The target is RepL, a bacterial replication and maintenance protein, or possibly one domain of it. Its binding site combines an exposed strand with a neighbouring helical surface.

Target sequence: MKYKEPDYIKVYLDNIVVLAEIQGWISKVLYELIKGVTYANKGQFIIINSGYKRIVAENLGIKQQSVTNAVNQLTKKNILIKKETGVFLLNPQFFGRGEWKDISKIRYEVELSADGKVMRLKDTN

Starting minibinder, 69 residues: SPYRDTVVSRLLAARGPITIKFEEPDTVDDFAAILEGIKVAVRIMEARGTSLDVPKGLVVEVKLLPDNQ

Structure prediction before any mutation:
């Protein structure tokens, strides 16, 4: 049983160069989206529908199309992984919400799903 | 920004795995400043010709704000 700690998001720096490419205004959109992410034991998903984009746009004082553009750029950088219309995985290679046992399981599953063309399993080796 | 500057100094000084906890970020600007610090650190490392391979286990933990901003 863990203490009731403040709710943290972990930012992993394994791919620091990709993180460095995120423009400042996109970082703000990303933060607003992350507030809606499920914990890793629930899959670390974000539902990004038009209503949610409107709320994010209002909170940031930007156009809703700008939120769409930010989501597209984050997806191109593989920071968000589109699972289906409006459903995105927050890539556990960059961010984690929850416990490492759950985050590492998702990392393993992501790497296996990309196994034909991509990186081998991430481990401590 | 103190968040940006902290990230820059800690990343440039890191000799191995480190954890940086920000327990007082309370705006979207603070999160953006953390990522800007990452960008600045990468630019400095590239200018120095330093490897950008960050050791596994290097984590920046950012408190999520319960209040929507």
């Amino acid at each position: 049983m863990k203490y009731k700690e403040p709710d943290y998001i972990k930012v992993y720096l394994d791919n620091i160069v990709v993180l460095a490419e995120i423009q400042g205004w996109i970082s703000k959109v990303l933060y607003e989206l992350i507030k809606g992410v499920t914990y890793a034991n629930k899959g670390q998903f974000i539902i990004i529908n038009s209503g949610y984009k409107r709320i994010v746009a209002e909170n940031l004082g930007i156009k809703q199309q700008s939120v769409t553009n930010a989501v597209n750029q984050l997806t191109k950088k593989n920071i968000l992984i589109k699972k289906e219309t409006g459903v995105f995985l927050l890539n556990p290679q960059f961010f984690g919400r929850g416990e490492w046992k759950d985050i590492s399981k998702i990392r393993y599953e992501v790497e296996l799903s990309a196994d034909g063309k991509v990186m081998r399993l991430k481990d401590t080796n | 920004s103190p968040y940006r500057d902290t990230v820059v100094s800690r990343l440039l000084a890191a000799r191995g795995p480190i954890t940086i906890k920000f327990e007082e970020p309370d705006t979207v600007d603070d999160f953006a400043a953390i990522l800007e610090g990452i960008k600045v650190a990468v630019r400095i490392m590239e200018a120095r010709g330093t490897s950008l391979d960050v050791p596994k286990g290097l984590v920046v933990e950012v408190k999520l704000l319960p209040d929507n901003q």

The binder's second strand pairs with the target strand running from Ile9 to Tyr12, while its second helix lies across target residues including Ile16, Ala20, Ser27 and Tyr31. All structures and binding outcomes here are computed, not measured. Every mutation is made in the binder, on the running best.

Q: If you try serine in place of Asn68, what binding prediction do you anticipate?

A: Essentially no change. Neither residue at this loop position keeps hold of the target, and the starting design remains the running best.

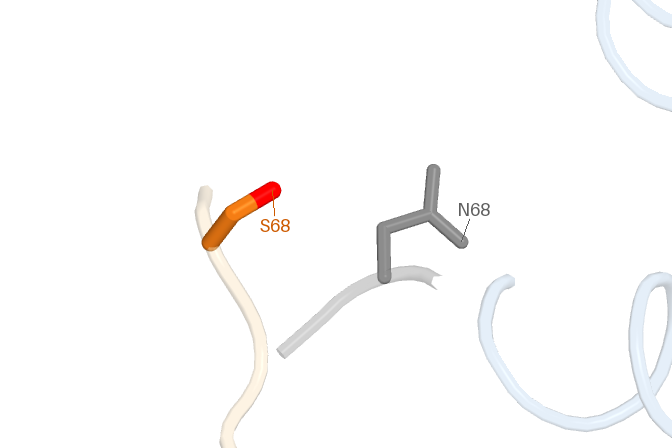
Serine (orange) in place of Asn68 (gray), with the old binder overlaid on the new pose; target residues, blue in other close-ups, are too distant to draw. The close-ups each come from a single predicted structure, whose polar contacts are dashed; the text follows the consensus of the predictions, so the two can differ.

Q: Will the target be bound less tightly with serine in place of Leu58?

A: No, it is predicted to be bound far more tightly, and this design becomes the running best. Both loop residues touch target Leu13 and share a backbone hydrogen bond with it, so the contacts do not explain the gain.

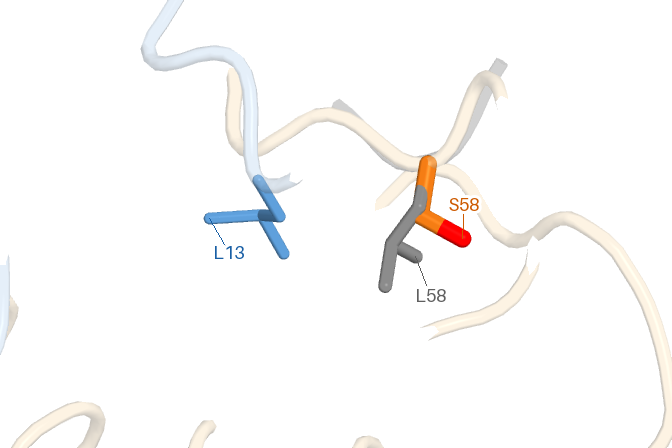
Serine in place of Leu58, beside target Leu13.

Q: Can you tell whether phenylalanine in place of Leu11 improves affinity?

A: Predicted affinity drops, so leucine stays. From the first helix, it only grazes target Leu13 and Ile16, whereas phenylalanine presses against both. The larger ring may crowd this hydrophobic patch.

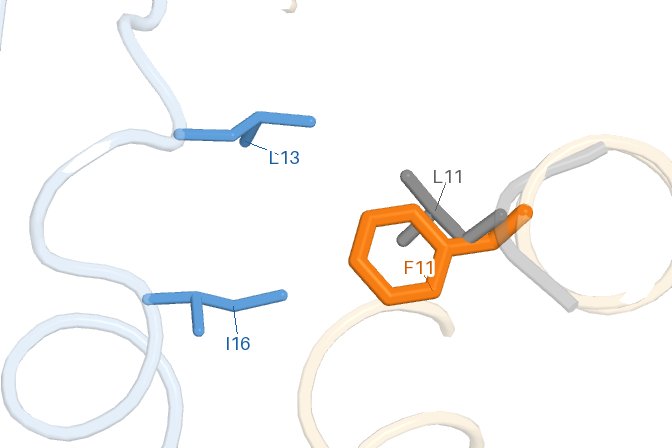
Phenylalanine in place of Leu11, with target Leu13 and Ile16.

Q: What do you expect from serine in place of Leu11?

A: Expect much weaker binding, so leucine again stays. Small, polar serine loses even the light touch on target Leu13 and Ile16. Together with phenylalanine, this suggests a need for a medium-sized hydrophobic side chain, perhaps partly to support the binder's fold.

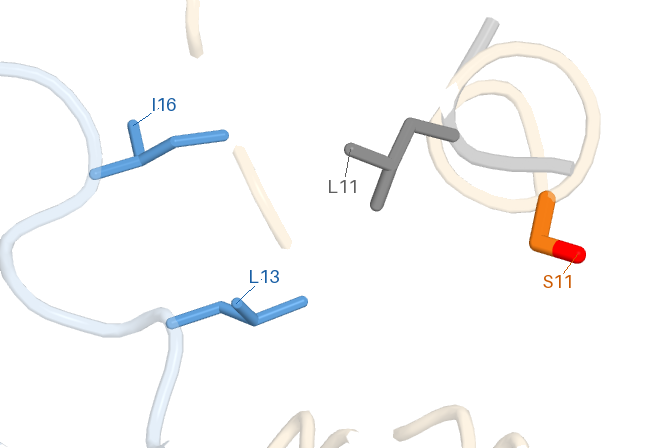
Serine in place of Leu11, with target Leu13 and Ile16.

Q: True or false: with threonine in place of Val54, the design binds less tightly than the running best?

A: False; modelled binding is roughly equal, and the mutation is not kept. The loop valine rests against target Leu13 and Ile16, while threonine makes no lasting contact, so that packing seems dispensable.

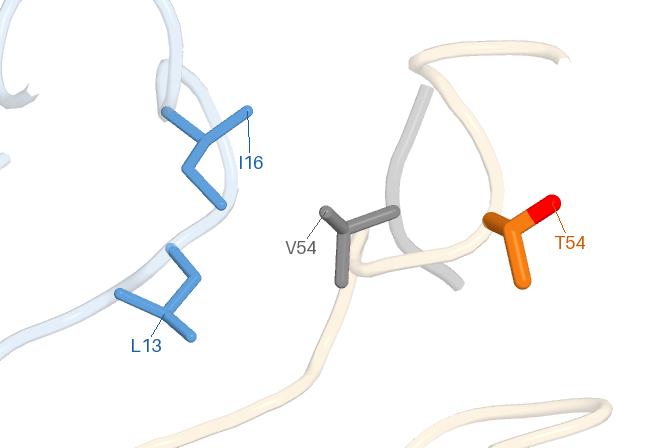
Threonine in place of Val54, near target Leu13 and Ile16.

Q: Do asparagine in place of Ser1, methionine in place of Leu35 and lysine in place of Val42 improve binding, or are they a liability?

A: Together they are a predicted liability and are set aside. Position 1 stays off the target. In the second helix, methionine keeps target Ser27 and reaches Leu19, while lysine adds target Val17 to valine's Ile16 and Ala20. A charge among these nonpolar residues may be costly, but no mutation is isolated.

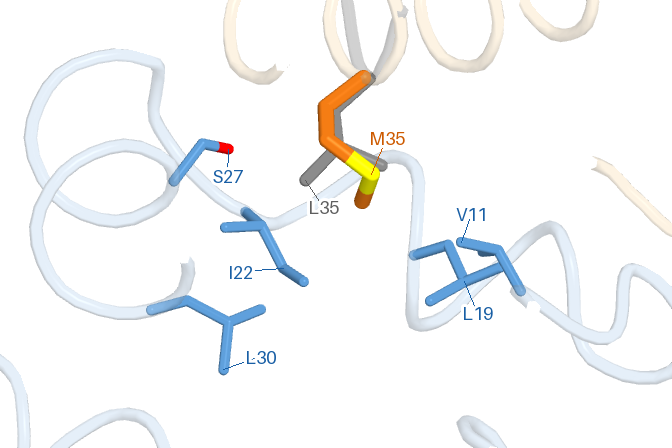
Methionine in place of Leu35, among target Val11, Leu19, Ile22, Ser27 and Leu30.

Q: If you try tryptophan in place of both Val28 and Val62, plus tyrosine in place of Leu65, what do you anticipate?

A: A large decline in computed binding, so none is kept. Trp28 retains valine's partners, Trp62 reaches beyond target Ile9 to Val11 and Tyr31, and Tyr65 trades a brush with target Tyr31 for Lys35. Binder Ala32 and Leu64 lose contacts, hinting that the combined bulk disturbs the fit.

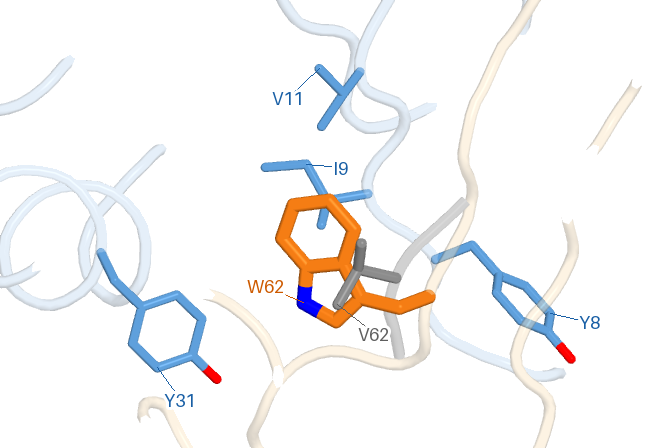
Tryptophan in place of Val62, with target Tyr8, Ile9, Val11 and Tyr31.

Q: Will the target be bound less tightly with isoleucine in place of Phe31?

A: Yes, far less tightly in the prediction, so phenylalanine stays. Its ring extends from the second helix to target Leu30 and Tyr31, while isoleucine reaches only Tyr31. Being hydrophobic is apparently not enough without the ring's size and shape.

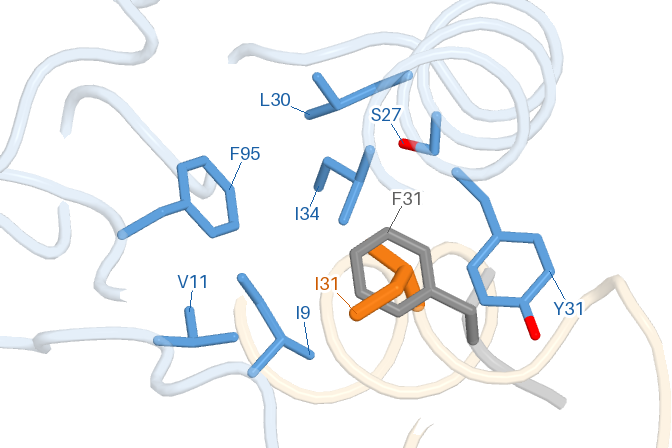
Isoleucine in place of Phe31, amid target residues including Ser27, Leu30, Tyr31 and Ile34.

Q: Can you tell whether methionine in place of Leu35, alanine in place of Val54 and leucine in place of Pro55 improve affinity?

A: Predicted affinity improves, and all three enter the running best. Methionine again adds target Leu19 to Ser27. Alanine gives up target Leu13 and Ile16, but Leu55 brushes both, unlike proline, and binder Leu52 now meets Ile16. The loop may settle better on this patch, though no single mutation can take the credit.

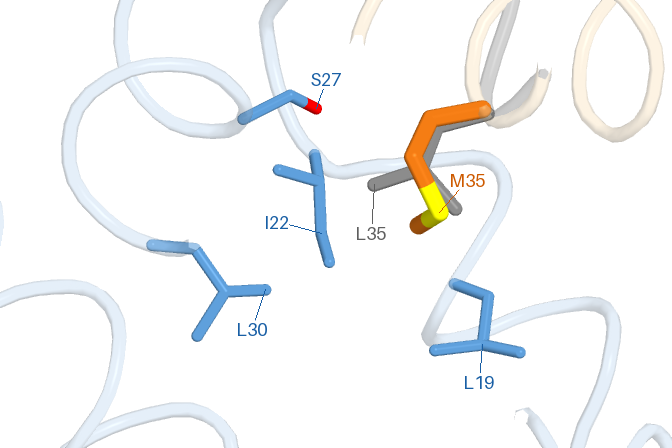
Methionine in place of Leu35, with target Leu19, Ile22, Ser27 and Leu30.

Q: What do you expect from tryptophan in place of Leu64?

A: Expect roughly unchanged binding, so leucine stays in this loop. Tryptophan keeps target Tyr31 and Ile34 and adds Lys35, but loses Ile9 and the backbone hydrogen bond to Asp7. Binder Asp29 also loses its salt bridge to target Lys28. Gains and losses may cancel.

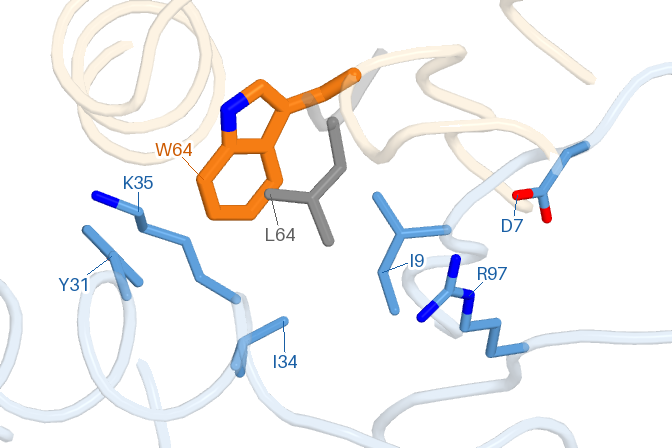
Tryptophan in place of Leu64, with target Asp7, Ile9, Tyr31, Ile34 and Lys35.

Q: True or false: with aspartate in place of Glu23, the design binds less tightly than the running best?

A: False; computed binding is about equal, and glutamate remains. The shorter acid still hydrogen-bonds from its loop to target Tyr8, giving up only the packing against that residue.

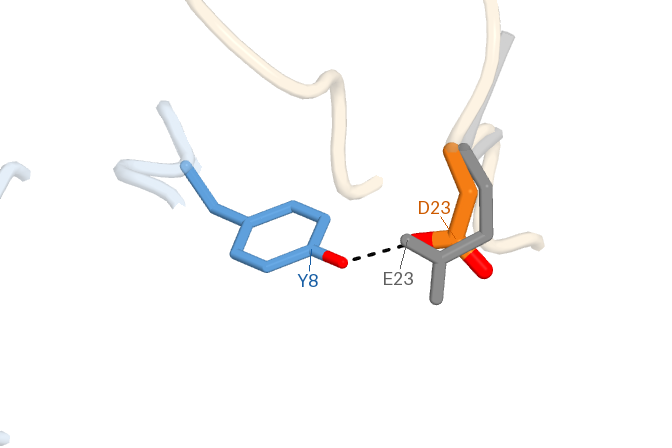
Aspartate in place of Glu23, beside target Tyr8.

Q: Do tyrosine in place of Phe22, asparagine in place of Phe31 and isoleucine in place of Leu55 help binding, or are they a liability?

A: They are a large predicted liability and are dropped. Position 22 still skims target Tyr8, and Ile55 leans on target Ile16. Asn31 keeps target Tyr31 but loses Ser27. Given the earlier result at binder position 31, removing the ring is a plausible cause, though the other mutations may contribute.

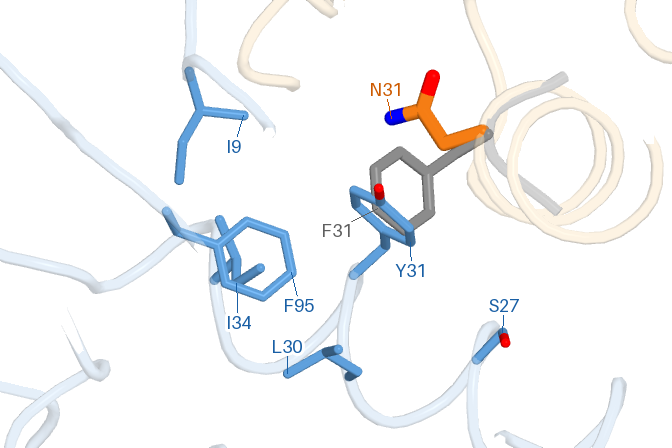
Asparagine in place of Phe31, amid target residues including Ser27, Leu30 and Tyr31.

Q: If you try valine in place of Asp26, what do you anticipate?

A: An improvement in modelled binding, giving a new running best. Aspartate hardly reaches target Tyr31, whereas valine's backbone hydrogen-bonds to it, as does that of binder Leu65. Valine's side chain cannot form such bonds, so it may help by repositioning the loop or removing an awkward charge.

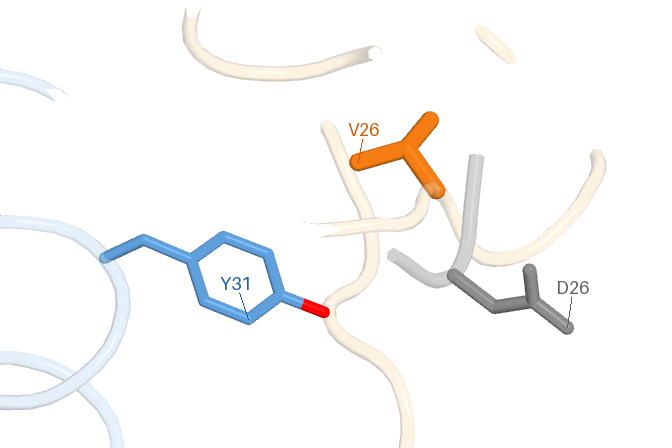
Valine in place of Asp26, beside target Tyr31.

Q: Will the target be bound less tightly with arginine in place of Lys21, serine in place of Lys39 and asparagine in place of Leu65?

A: No, about as tightly by prediction, and none is carried forward. Arginine lies against target Tyr8 as lysine does. Position 39 moves its hydrogen bond from the backbone of target Ile22 to that of Ala20. Asn65 keeps a backbone bond to target Tyr31 but loses Lys35.

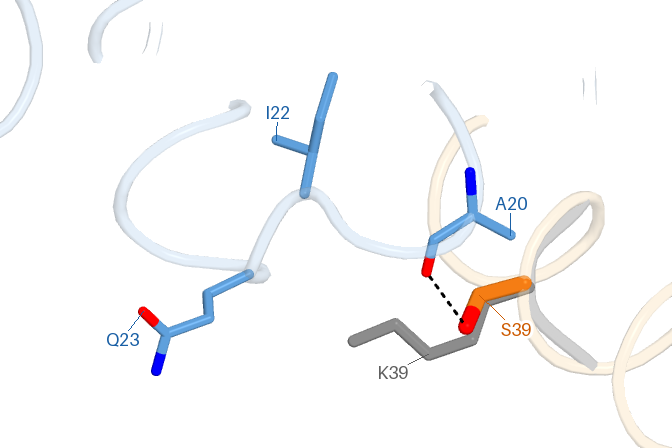
Serine in place of Lys39, with target Ala20, Ile22 and Gln23.

Q: Can you tell whether alanine in place of Thr27, isoleucine in place of Met35 and methionine in place of Val60 improve affinity?

A: Predicted affinity is steady, and the running best stands. Position 27 still grazes target Tyr31, and Ile35 exchanges target Leu19 for Ile22. Met60 preserves valine's backbone pairing with target Val11 and its contact with Leu13. These nonpolar swaps seem tolerated together.

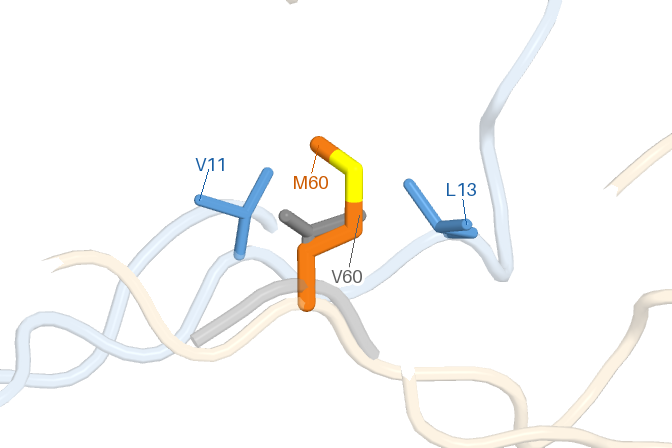
Methionine in place of Val60, with target Val11 and Leu13.

Q: What do you expect from tyrosine in place of Lys21?

A: Expect much the same binding, so lysine stays in the first strand. Tyrosine adds a hydrogen bond to target Tyr8, but binder Glu23 loses its own, which may make an even trade.

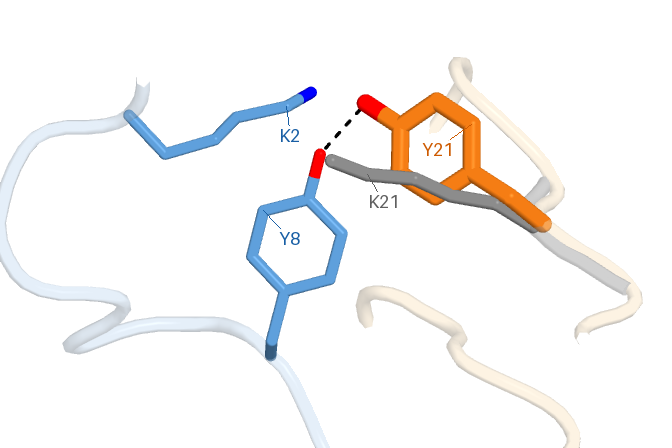
Tyrosine in place of Lys21, with target Lys2 and Tyr8.

Q: Does histidine in place of Gly57 improve binding, or is it a liability?

A: Neither; it is predicted to be neutral and is not kept. This loop position hydrogen-bonds to target Asp14 through its backbone, which either residue supplies.

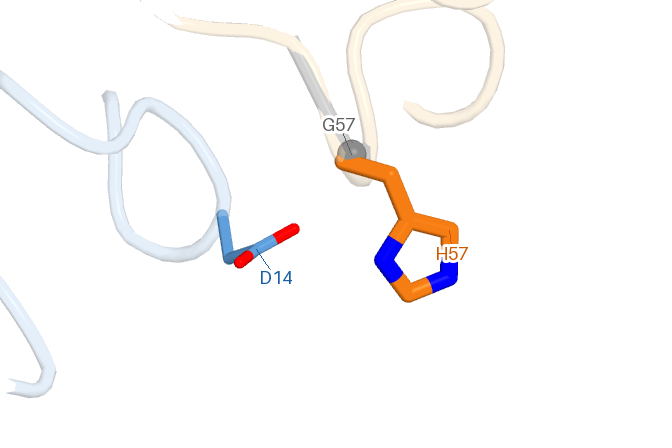
Histidine in place of Gly57, beside target Asp14.

The best design overall carries Val26, Met35, Ala54, Leu55 and Ser58, and is predicted to bind far better than the start.

Its sequence: SPYRDTVVSRLLAARGPITIKFEEPVTVDDFAAIMEGIKVAVRIMEARGTSLDALKGSVVEVKLLPDNQ

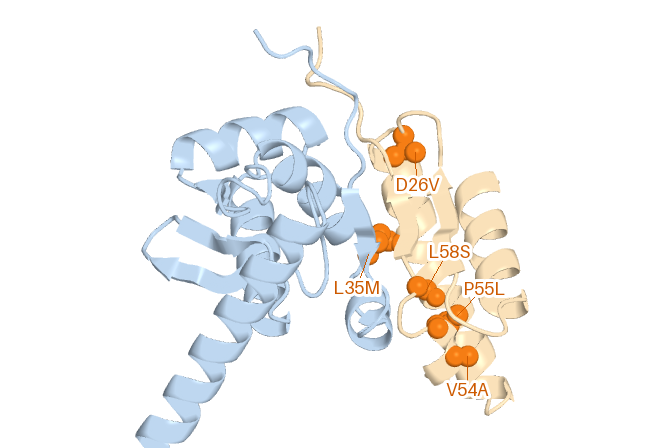
The final complex, with the target pale blue, the binder pale orange and side chains that differ from the start as orange spheres.

The predictions favor a binder that pairs with the target's strand and covers the adjacent helices with well-fitted hydrophobic side chains. Binder Ser58, Val60 and Val62 supply backbone hydrogen bonds to target Leu13, Val11 and Ile9, with serine strongly preferred over leucine at 58. On the second helix, aromatic Phe31 appears especially important, while nonpolar Met35, Ile38 and Val42 cover target Ile16, Leu19 and Ala20, and acidic Asp29 pairs with target Lys28. Binder Val26, Val28, Leu64 and Leu65 gather around target Tyr31, with valine favored over aspartate at 26.

The predictions argue against removing the binder's Phe31 ring or replacing Leu11 with something bulkier or small and polar. Less certainly, because the mutations come in groups, they disfavor a charge at 42 and large aromatics at 28, 62 and 65 together. Extra contacts alone are a poor guide to predicted binding.